# Substitutions in a minibinder against a Lachnospiraceae DUF3806 protein

The starting design was a 65-residue, four-helix minibinder lying across helices and loops of its target, a DUF3806 domain-containing protein from Lachnospiraceae.

Target sequence: MAYTKEDFDNWIFFISDKMDYFTNEFANENNLCLDYSIDSLNALEDWLLKKYEKISEIIEDKTLYNNTYNILDLCGVYVGEVFRKHIGGKWYMIMDNPKNVYYKLPVLTDPSYIGETYKCPITMVTACLDRRRGDYISWILNNNIENMKR

Starting design: MPAWYDSEEDRRWSERYGGRPFWLADLLDELQLSDPGISAEEVMARYLKMTPAERAALREALRRR

Backbone model:
């Protein structure tokens, strides 16, 4: 089911609650330091790689964190908030172009981003499970930082 | 029709997030690093013109193990 505008507004509304839980209770239970640093992306990726062998496993994970949150959404929001801290941006959703690869995904956008670009944290999380490098997500962020120094 | 499904994993992902292969966004995220002018619509259009064998090869080239 594709998101409505109201669904997306609600998704935005709960970001701070998700991050309060994820960076405190979840992080403590999993021995992670989720301090919005670039290094924390590698720690989170390592945790993901140890828990999941492939993308279908995280998609199919029905565990309700804090009785309500799914893990892919929590990780995606955290990655996005780390990106926002380092390169700016606001959460956005493309609602009116089904031929856009990012259609109905939560993305980051900013006037300072180079080109016609969006950053999609959720698919960076699934990509790291495919690539299995251990530093994929931070590599994307570092490249964006370097590109924006122009 | 889910023209871009390559596997059951792709189908489940696509149904959850609007009906496109999850790894096209992966590819675009990387391509934009070296080619900021690349079009998300053109990437989708080229994918839809590929044969199943070409799509599988592209997917495998992205996966890396």
């Amino acid at each position: 089911m594709a998101y409505t505008k109201e669904d997306f507004d609600n998704w935005i509304f709960f970001i701070s609650d998700k991050m309060d839980y994820f960076t405190n209770e979840f992080a403590n239970e999993n021995n992670l330091c989720l301090d919005y640093s670039i290094d924390s992306l590698n720690a989170l990726e390592d945790w993901l790689l140890k828990k999941y062998e492939k993308i279908s496993e995280i998609i199919e994970d029905k565990t309700l964190y804090n009785n309500t949150y799914n893990i892919l959404d929590l990780c995606g929001v955290y990655v996005g908030e780390v990106f926002r801290k380092h390169i700016g941006g606001k959460w956005y959703m493309i609602m009116d172009n089904p031929k856009n690869v990012y259609y109905k995904l939560p993305v980051l956008t900013d006037p300072s981003y180079i080109g016609e670009t969006y950053k999609c944290p959720i698919t960076m999380v699934t990509a790291c499970l495919d690539r299995r490098r251990g530093d994929y997500i931070s590599w994307i962020l570092n490249n964006n930082i370097e590109n924006m120094k122009r | 029709m889910p023209a871009w499904y390559d596997s059951e994993e792709d189908r489940r992902w696509s149904e959850r997030y609007g009906g496109r292969p999850f790894w096209l966004a992966d590819l675009l995220d990387e391509l934009q690093l070296s080619d900021p002018g690349i079009s998300a619509e053109e990437v989708m259009a080229r994918y839809l013109k590929m044969t199943p064998a070409e799509r599988a090869a592209l997917r495998e080239a992205l996966r890396r193990r």

Binder helix 1 sat against target I59 and E60, while helix 2 ran from target I55 past Y102 to W139. Helix 3 met the target loop around V101, and helix 4 reached target D130 and R131. Every structure and outcome here was computed, and nothing was measured. Each trial was compared with the current lead, initially the starting design.

## R to E at position 20

Replacing R with E at position 20 was predicted to impair binding severely. The loop arginine had hydrogen-bonded to the backbone of target V101 and Y103 and rested against V101 and L105. Glutamate cannot donate such bonds, which may explain why no reliable pose emerged.

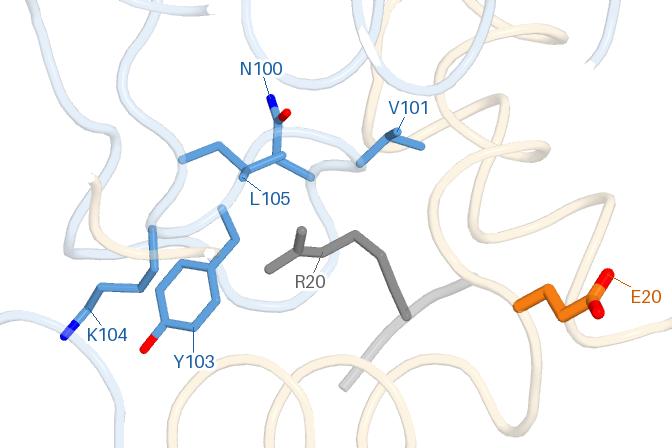
R to E at position 20, overlaid on the earlier pose near target V101, Y103 and L105, with the old side chain gray, the new one orange and target residues blue. Only one of the repeated predictions is pictured each time, with dashes for its possible hydrogen bonds; the text goes by what most predictions agree on, which may be fewer bonds.

## R to F at position 63

With R to F at position 63, in helix 4, the modelled interface deteriorated. Phenylalanine still touched target D130 but could not reproduce arginine's salt bridge, and binder R59 lost its own bridge to that aspartate.

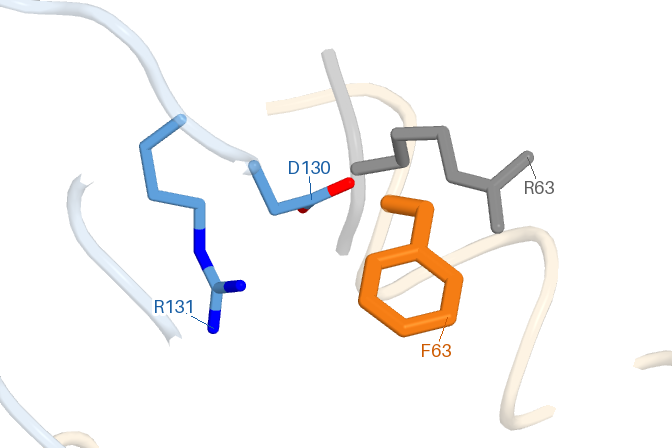
R to F at position 63, beside target D130 and R131.

## E to N at position 9 and L to P at position 62

Together, E to N at position 9 and L to P at position 62 were predicted to impair binding. The pose shifted, and binder residue 9 moved from target S56 to Y103. The backbone hydrogen bond from position 62 to target R131 disappeared. Proline may have distorted helix 4, but neither substitution was tested alone.

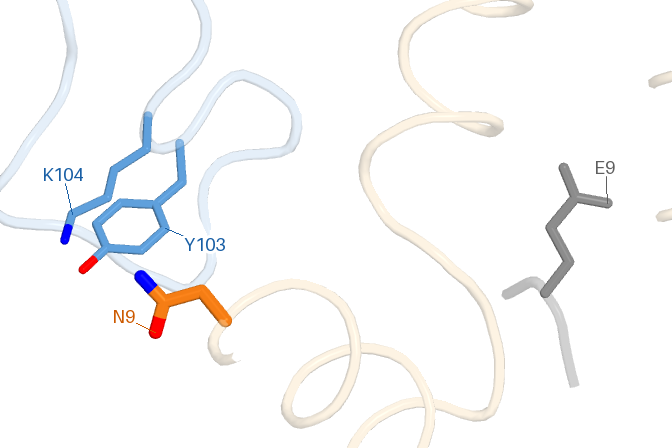
E to N at position 9, near target Y103 and K104, with the old binder overlaid on the new pose.

## R to N at position 63

The modelled interface deteriorated sharply with R to N at position 63, leaving no dependable pose. Like phenylalanine, asparagine lacks the charge to pair with target D130. Being small, it may also have lost the contact that phenylalanine kept.

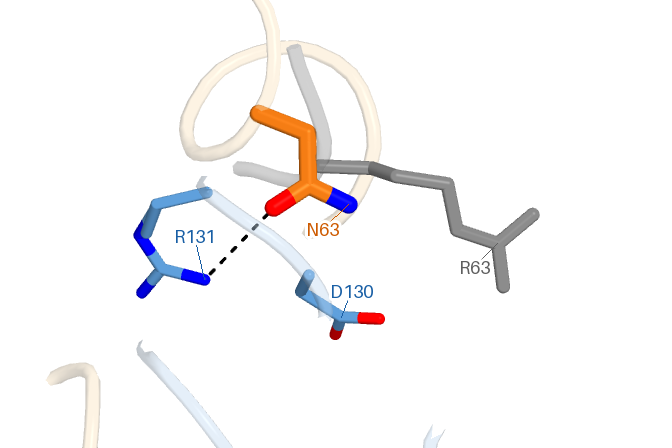
R to N at position 63, near target D130 and R131.

## A to V at position 40

Changing A to V at position 40, in helix 3, was predicted to impair binding. Alanine had nestled against target V101, whereas valine only grazed N100 and V101. Its branched side chain probably held the helix away from the loop.

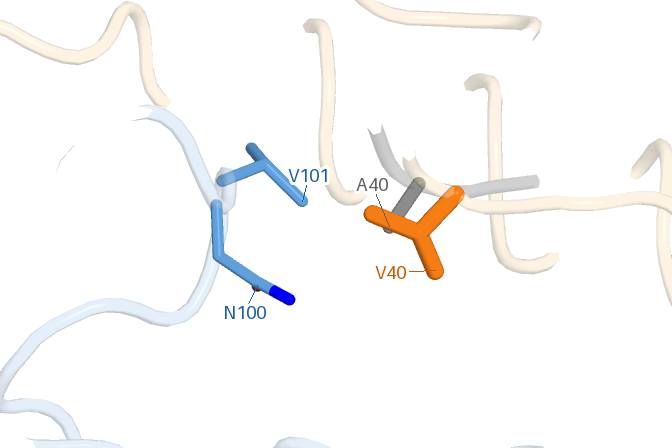
A to V at position 40, beside target N100 and V101.

## L to H at position 33

For L to H at position 33, the modelled interface deteriorated greatly, and the binder could not be placed reliably. This helix 2 leucine had lain against target W139 and N143, its backbone bonding to N147. A polar ring was probably a poor replacement beside the tryptophan.

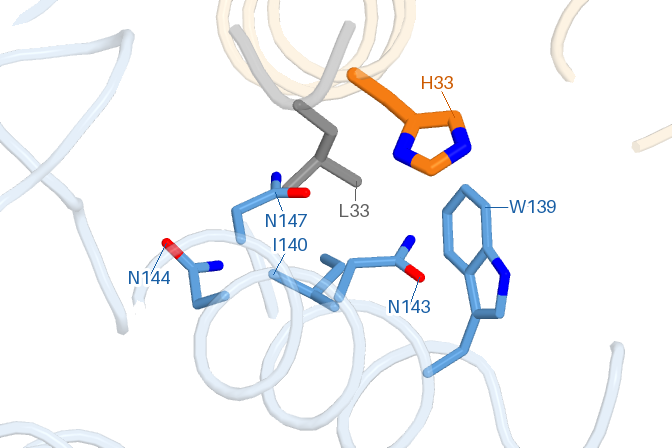
L to H at position 33, near target W139, N143 and N147.

## E to Q at position 41

Substituting E to Q at position 41, in helix 3, was predicted to impair binding. Glutamate had hydrogen-bonded to target N97 and leaned on K99, but glutamine scarcely reached either. A negative charge may suit this lysine-bearing loop.

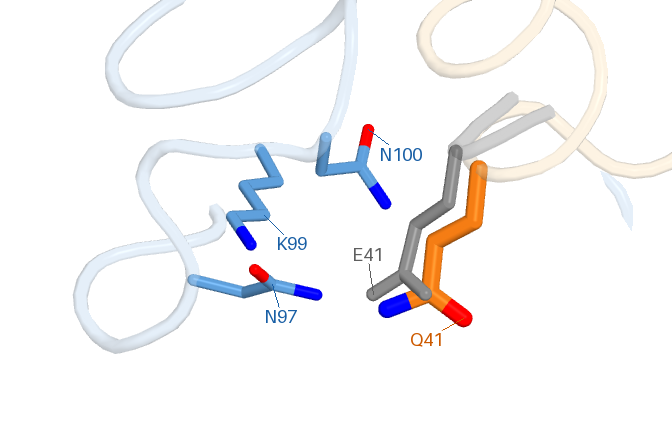
E to Q at position 41, beside target N97 and K99.

## P to S at position 36

After P to S at position 36, the modelled interface deteriorated severely, with no trustworthy pose. Proline had touched target I114 from the loop between binder helices 2 and 3. Serine plausibly sacrificed both that nonpolar contact and the loop's stiffness.

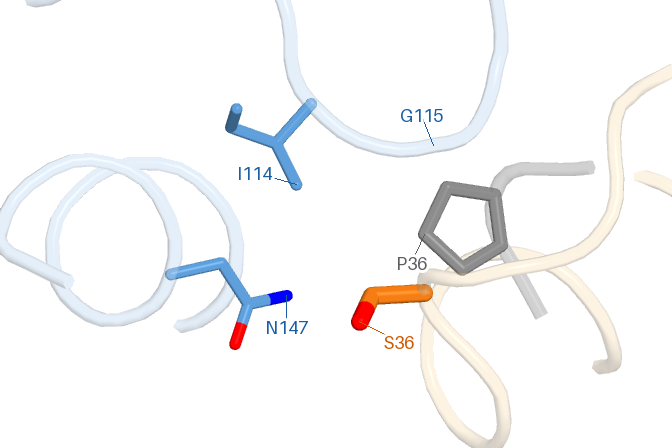
P to S at position 36, near target I114 and G115.

## E to R at position 30 and E to L at position 41

Combining E to R at position 30 with E to L at position 41 was predicted to impair binding greatly, and no pose was dependable. Binder E30 had formed a salt bridge with target R131 and a hydrogen bond with Y136. Arginine there might repel R131, while leucine at position 41 could not hydrogen-bond through its side chain to target N97. Their effects could not be separated.

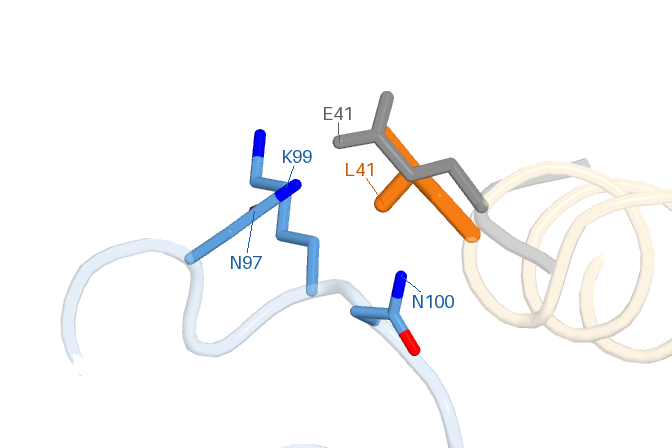
E to L at position 41, overlaid on the earlier pose near target N97 and K99.

## A to G at position 40

With A to G at position 40, the modelled interface improved. Alanine's packing against target V101 gave way to a hydrogen bond between the two backbones, and binder D29 and Q32 gained bonds to target Y102 and Y118, respectively. Considered alongside valine, this suggested that less bulk allowed a closer approach. The variant became the current lead.

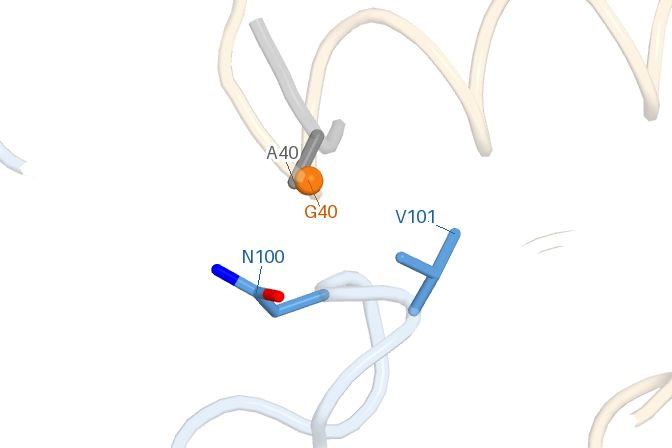
A to G at position 40, beside target N100 and V101.

## F to Y at position 22

Changing F to Y at position 22, in helix 2, left predicted binding about the same. Either ring rested on target I55, and the added hydroxyl found no partner on the target. The current lead kept phenylalanine.

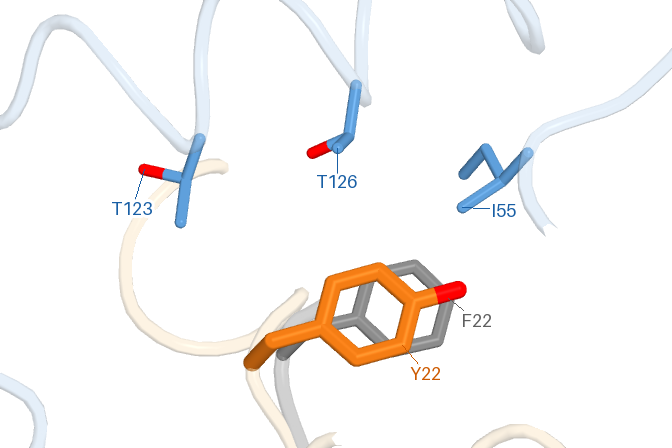
F to Y at position 22, near target I55, T123 and T126.

## E to D at position 9

The modelled interface was no better or worse overall with E to D at position 9, in helix 1. Glutamate had only brushed target I55 and S56, whereas aspartate packed against both and hydrogen-bonded to S56. Why this brought no benefit was unclear, and the substitution was not retained.

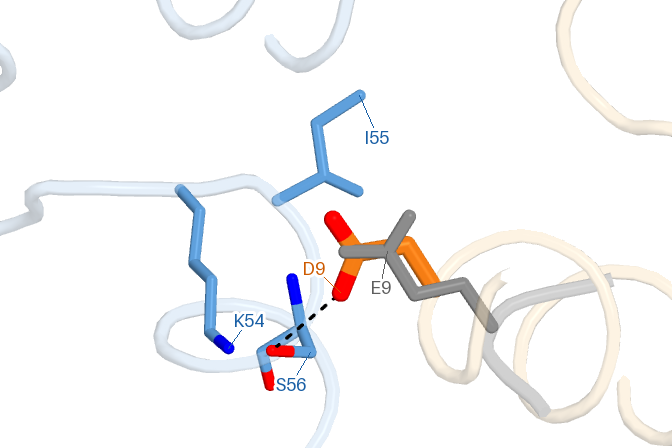
E to D at position 9, beside target I55 and S56.

## W to F at position 13 and D to E at position 26

The pairing of W to F at position 13 and D to E at position 26 was predicted to improve binding. In helix 1, phenylalanine kept tryptophan's contacts with target I59, L105 and I122, losing T123. In helix 2, glutamate added hydrogen bonds to target T126 and the A127 backbone, plus a salt bridge with R131, although it remained near the like-charged D130. Its longer reach may have helped, but neither substitution was isolated. Both entered the current lead.

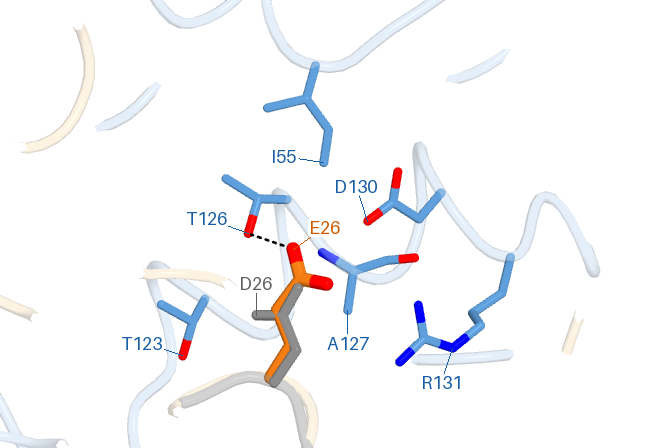
D to E at position 26, among target T123, T126, A127, D130 and R131.

## L to V at position 62

Replacing L with V at position 62 improved the modelled interface. Both residues bonded to target R131 through their backbone, so the local contacts did not explain the gain. Elsewhere, binder R59 moved away from the like-charged R131 and binder E30 came to rest on target W139, hinting at a small repositioning. Valine was carried forward.

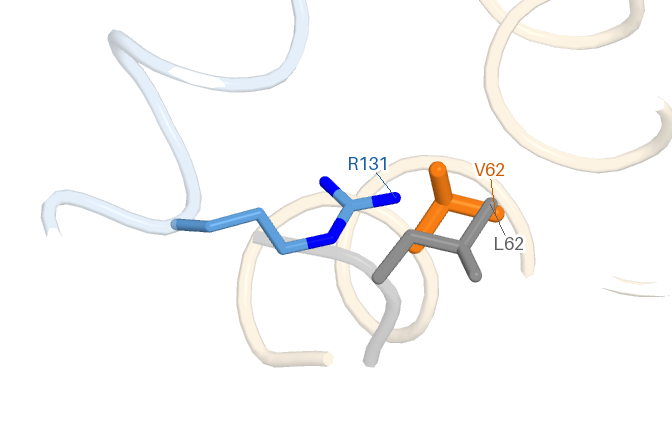
L to V at position 62, beside target R131.

## G to K at position 18 and Q to N at position 32

Introducing G to K at position 18 with Q to N at position 32 was predicted to impair binding severely. The pose shifted. The loop glycine's backbone bond to target K104 was lost, and lysine merely grazed target E60. Glutamine had hydrogen-bonded to target Y102, Y118 and K119, but the shorter asparagine kept only the packing against T117. Either substitution could have been responsible.

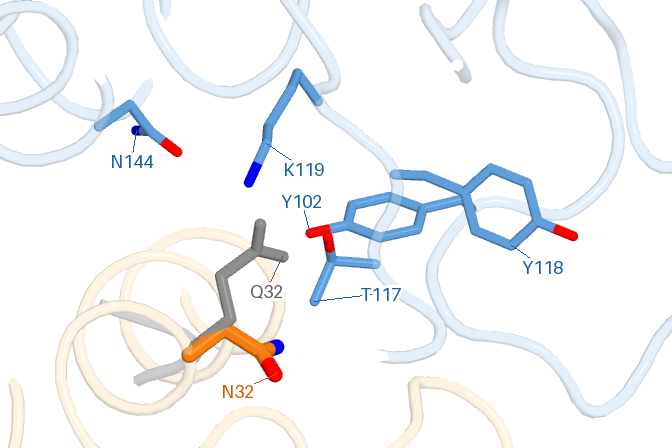
Q to N at position 32, near target Y102, T117, Y118 and K119.

## E to D at position 30

The modelled interface deteriorated greatly with E to D at position 30. Aspartate preserved the salt bridge with target R131 but lost the hydrogen bond to Y136 and the packing against Y136 and W139. Charge alone was apparently insufficient without glutamate's length.

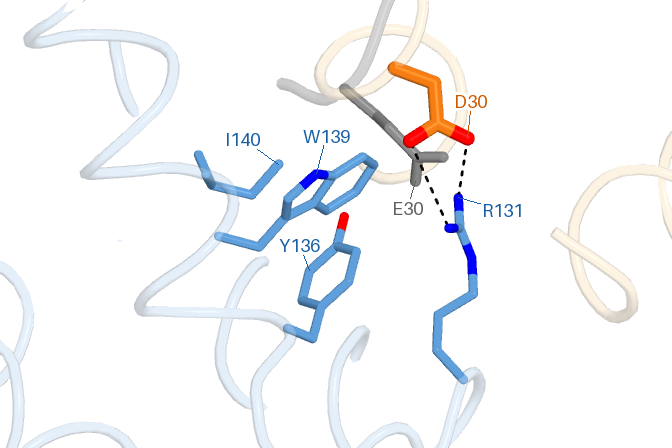
E to D at position 30, near target R131, Y136 and W139.

## Y to N at position 17 and P to A at position 36

Y to N at position 17, together with P to A at position 36, was predicted to impair binding greatly and gave no reliable pose. The loop tyrosine had contacted target Y3, L72, P106 and I122 and hydrogen-bonded to D73, a span probably beyond asparagine. Proline's contact with target I114 was also at stake, so the loss could not be assigned to either position.

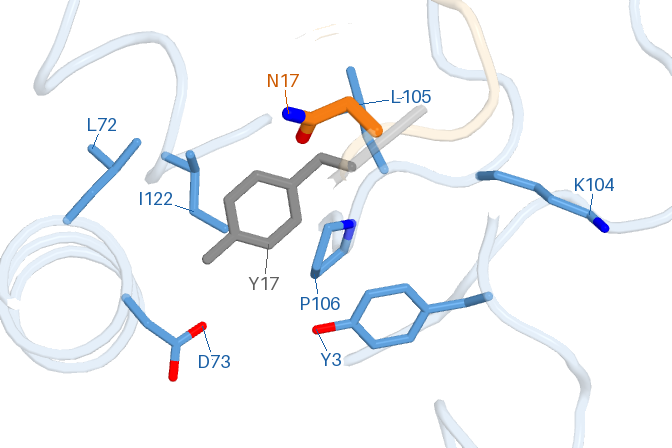
Y to N at position 17, overlaid on the earlier pose near target Y3, L72, D73, P106 and I122.

## The final design

The best design carried W to F at position 13, D to E at position 26, A to G at position 40 and L to V at position 62. Its modelled interface was confidently placed and greatly improved over the start.

Final design: MPAWYDSEEDRRFSERYGGRPFWLAELLDELQLSDPGISGEEVMARYLKMTPAERAALREAVRRR

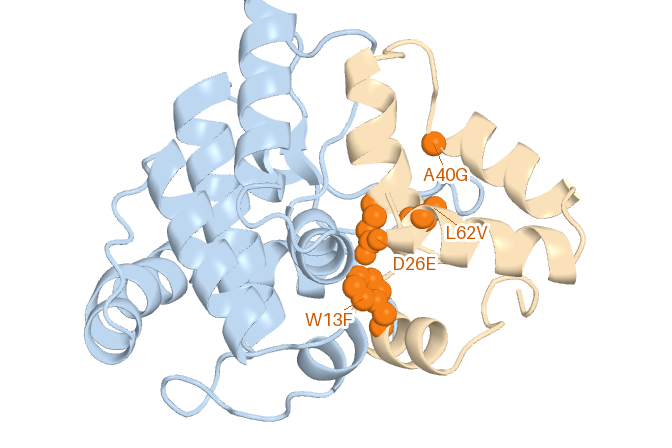
The final complex, with the target pale blue, the binder pale orange and side chains that differ from the start as orange spheres.

## What the predictions favored

Along binder helix 2, the predictions favored glutamate at position 30, long enough to reach target R131, Y136 and W139, and leucine at 33 against target W139. Beside the target's V101 loop, they preferred glycine at binder position 40, glutamate at 41 and arginine at 20, although R20 had no steady target contact in the final model. Binder P36 suited target I114, R63 complemented target D130, and valine was preferred to leucine at position 62.

Binder F13 and E26 were supported only as a pair, and the case for keeping Y17, G18 and Q32 also rested on combined substitutions. Binder positions 9 and 22 tolerated conservative replacements. The predictions argued against bulk at binder position 40, shortening at 30, charge reversal at 20, charge removal at 41 or 63, and polar replacements at 33 or 36.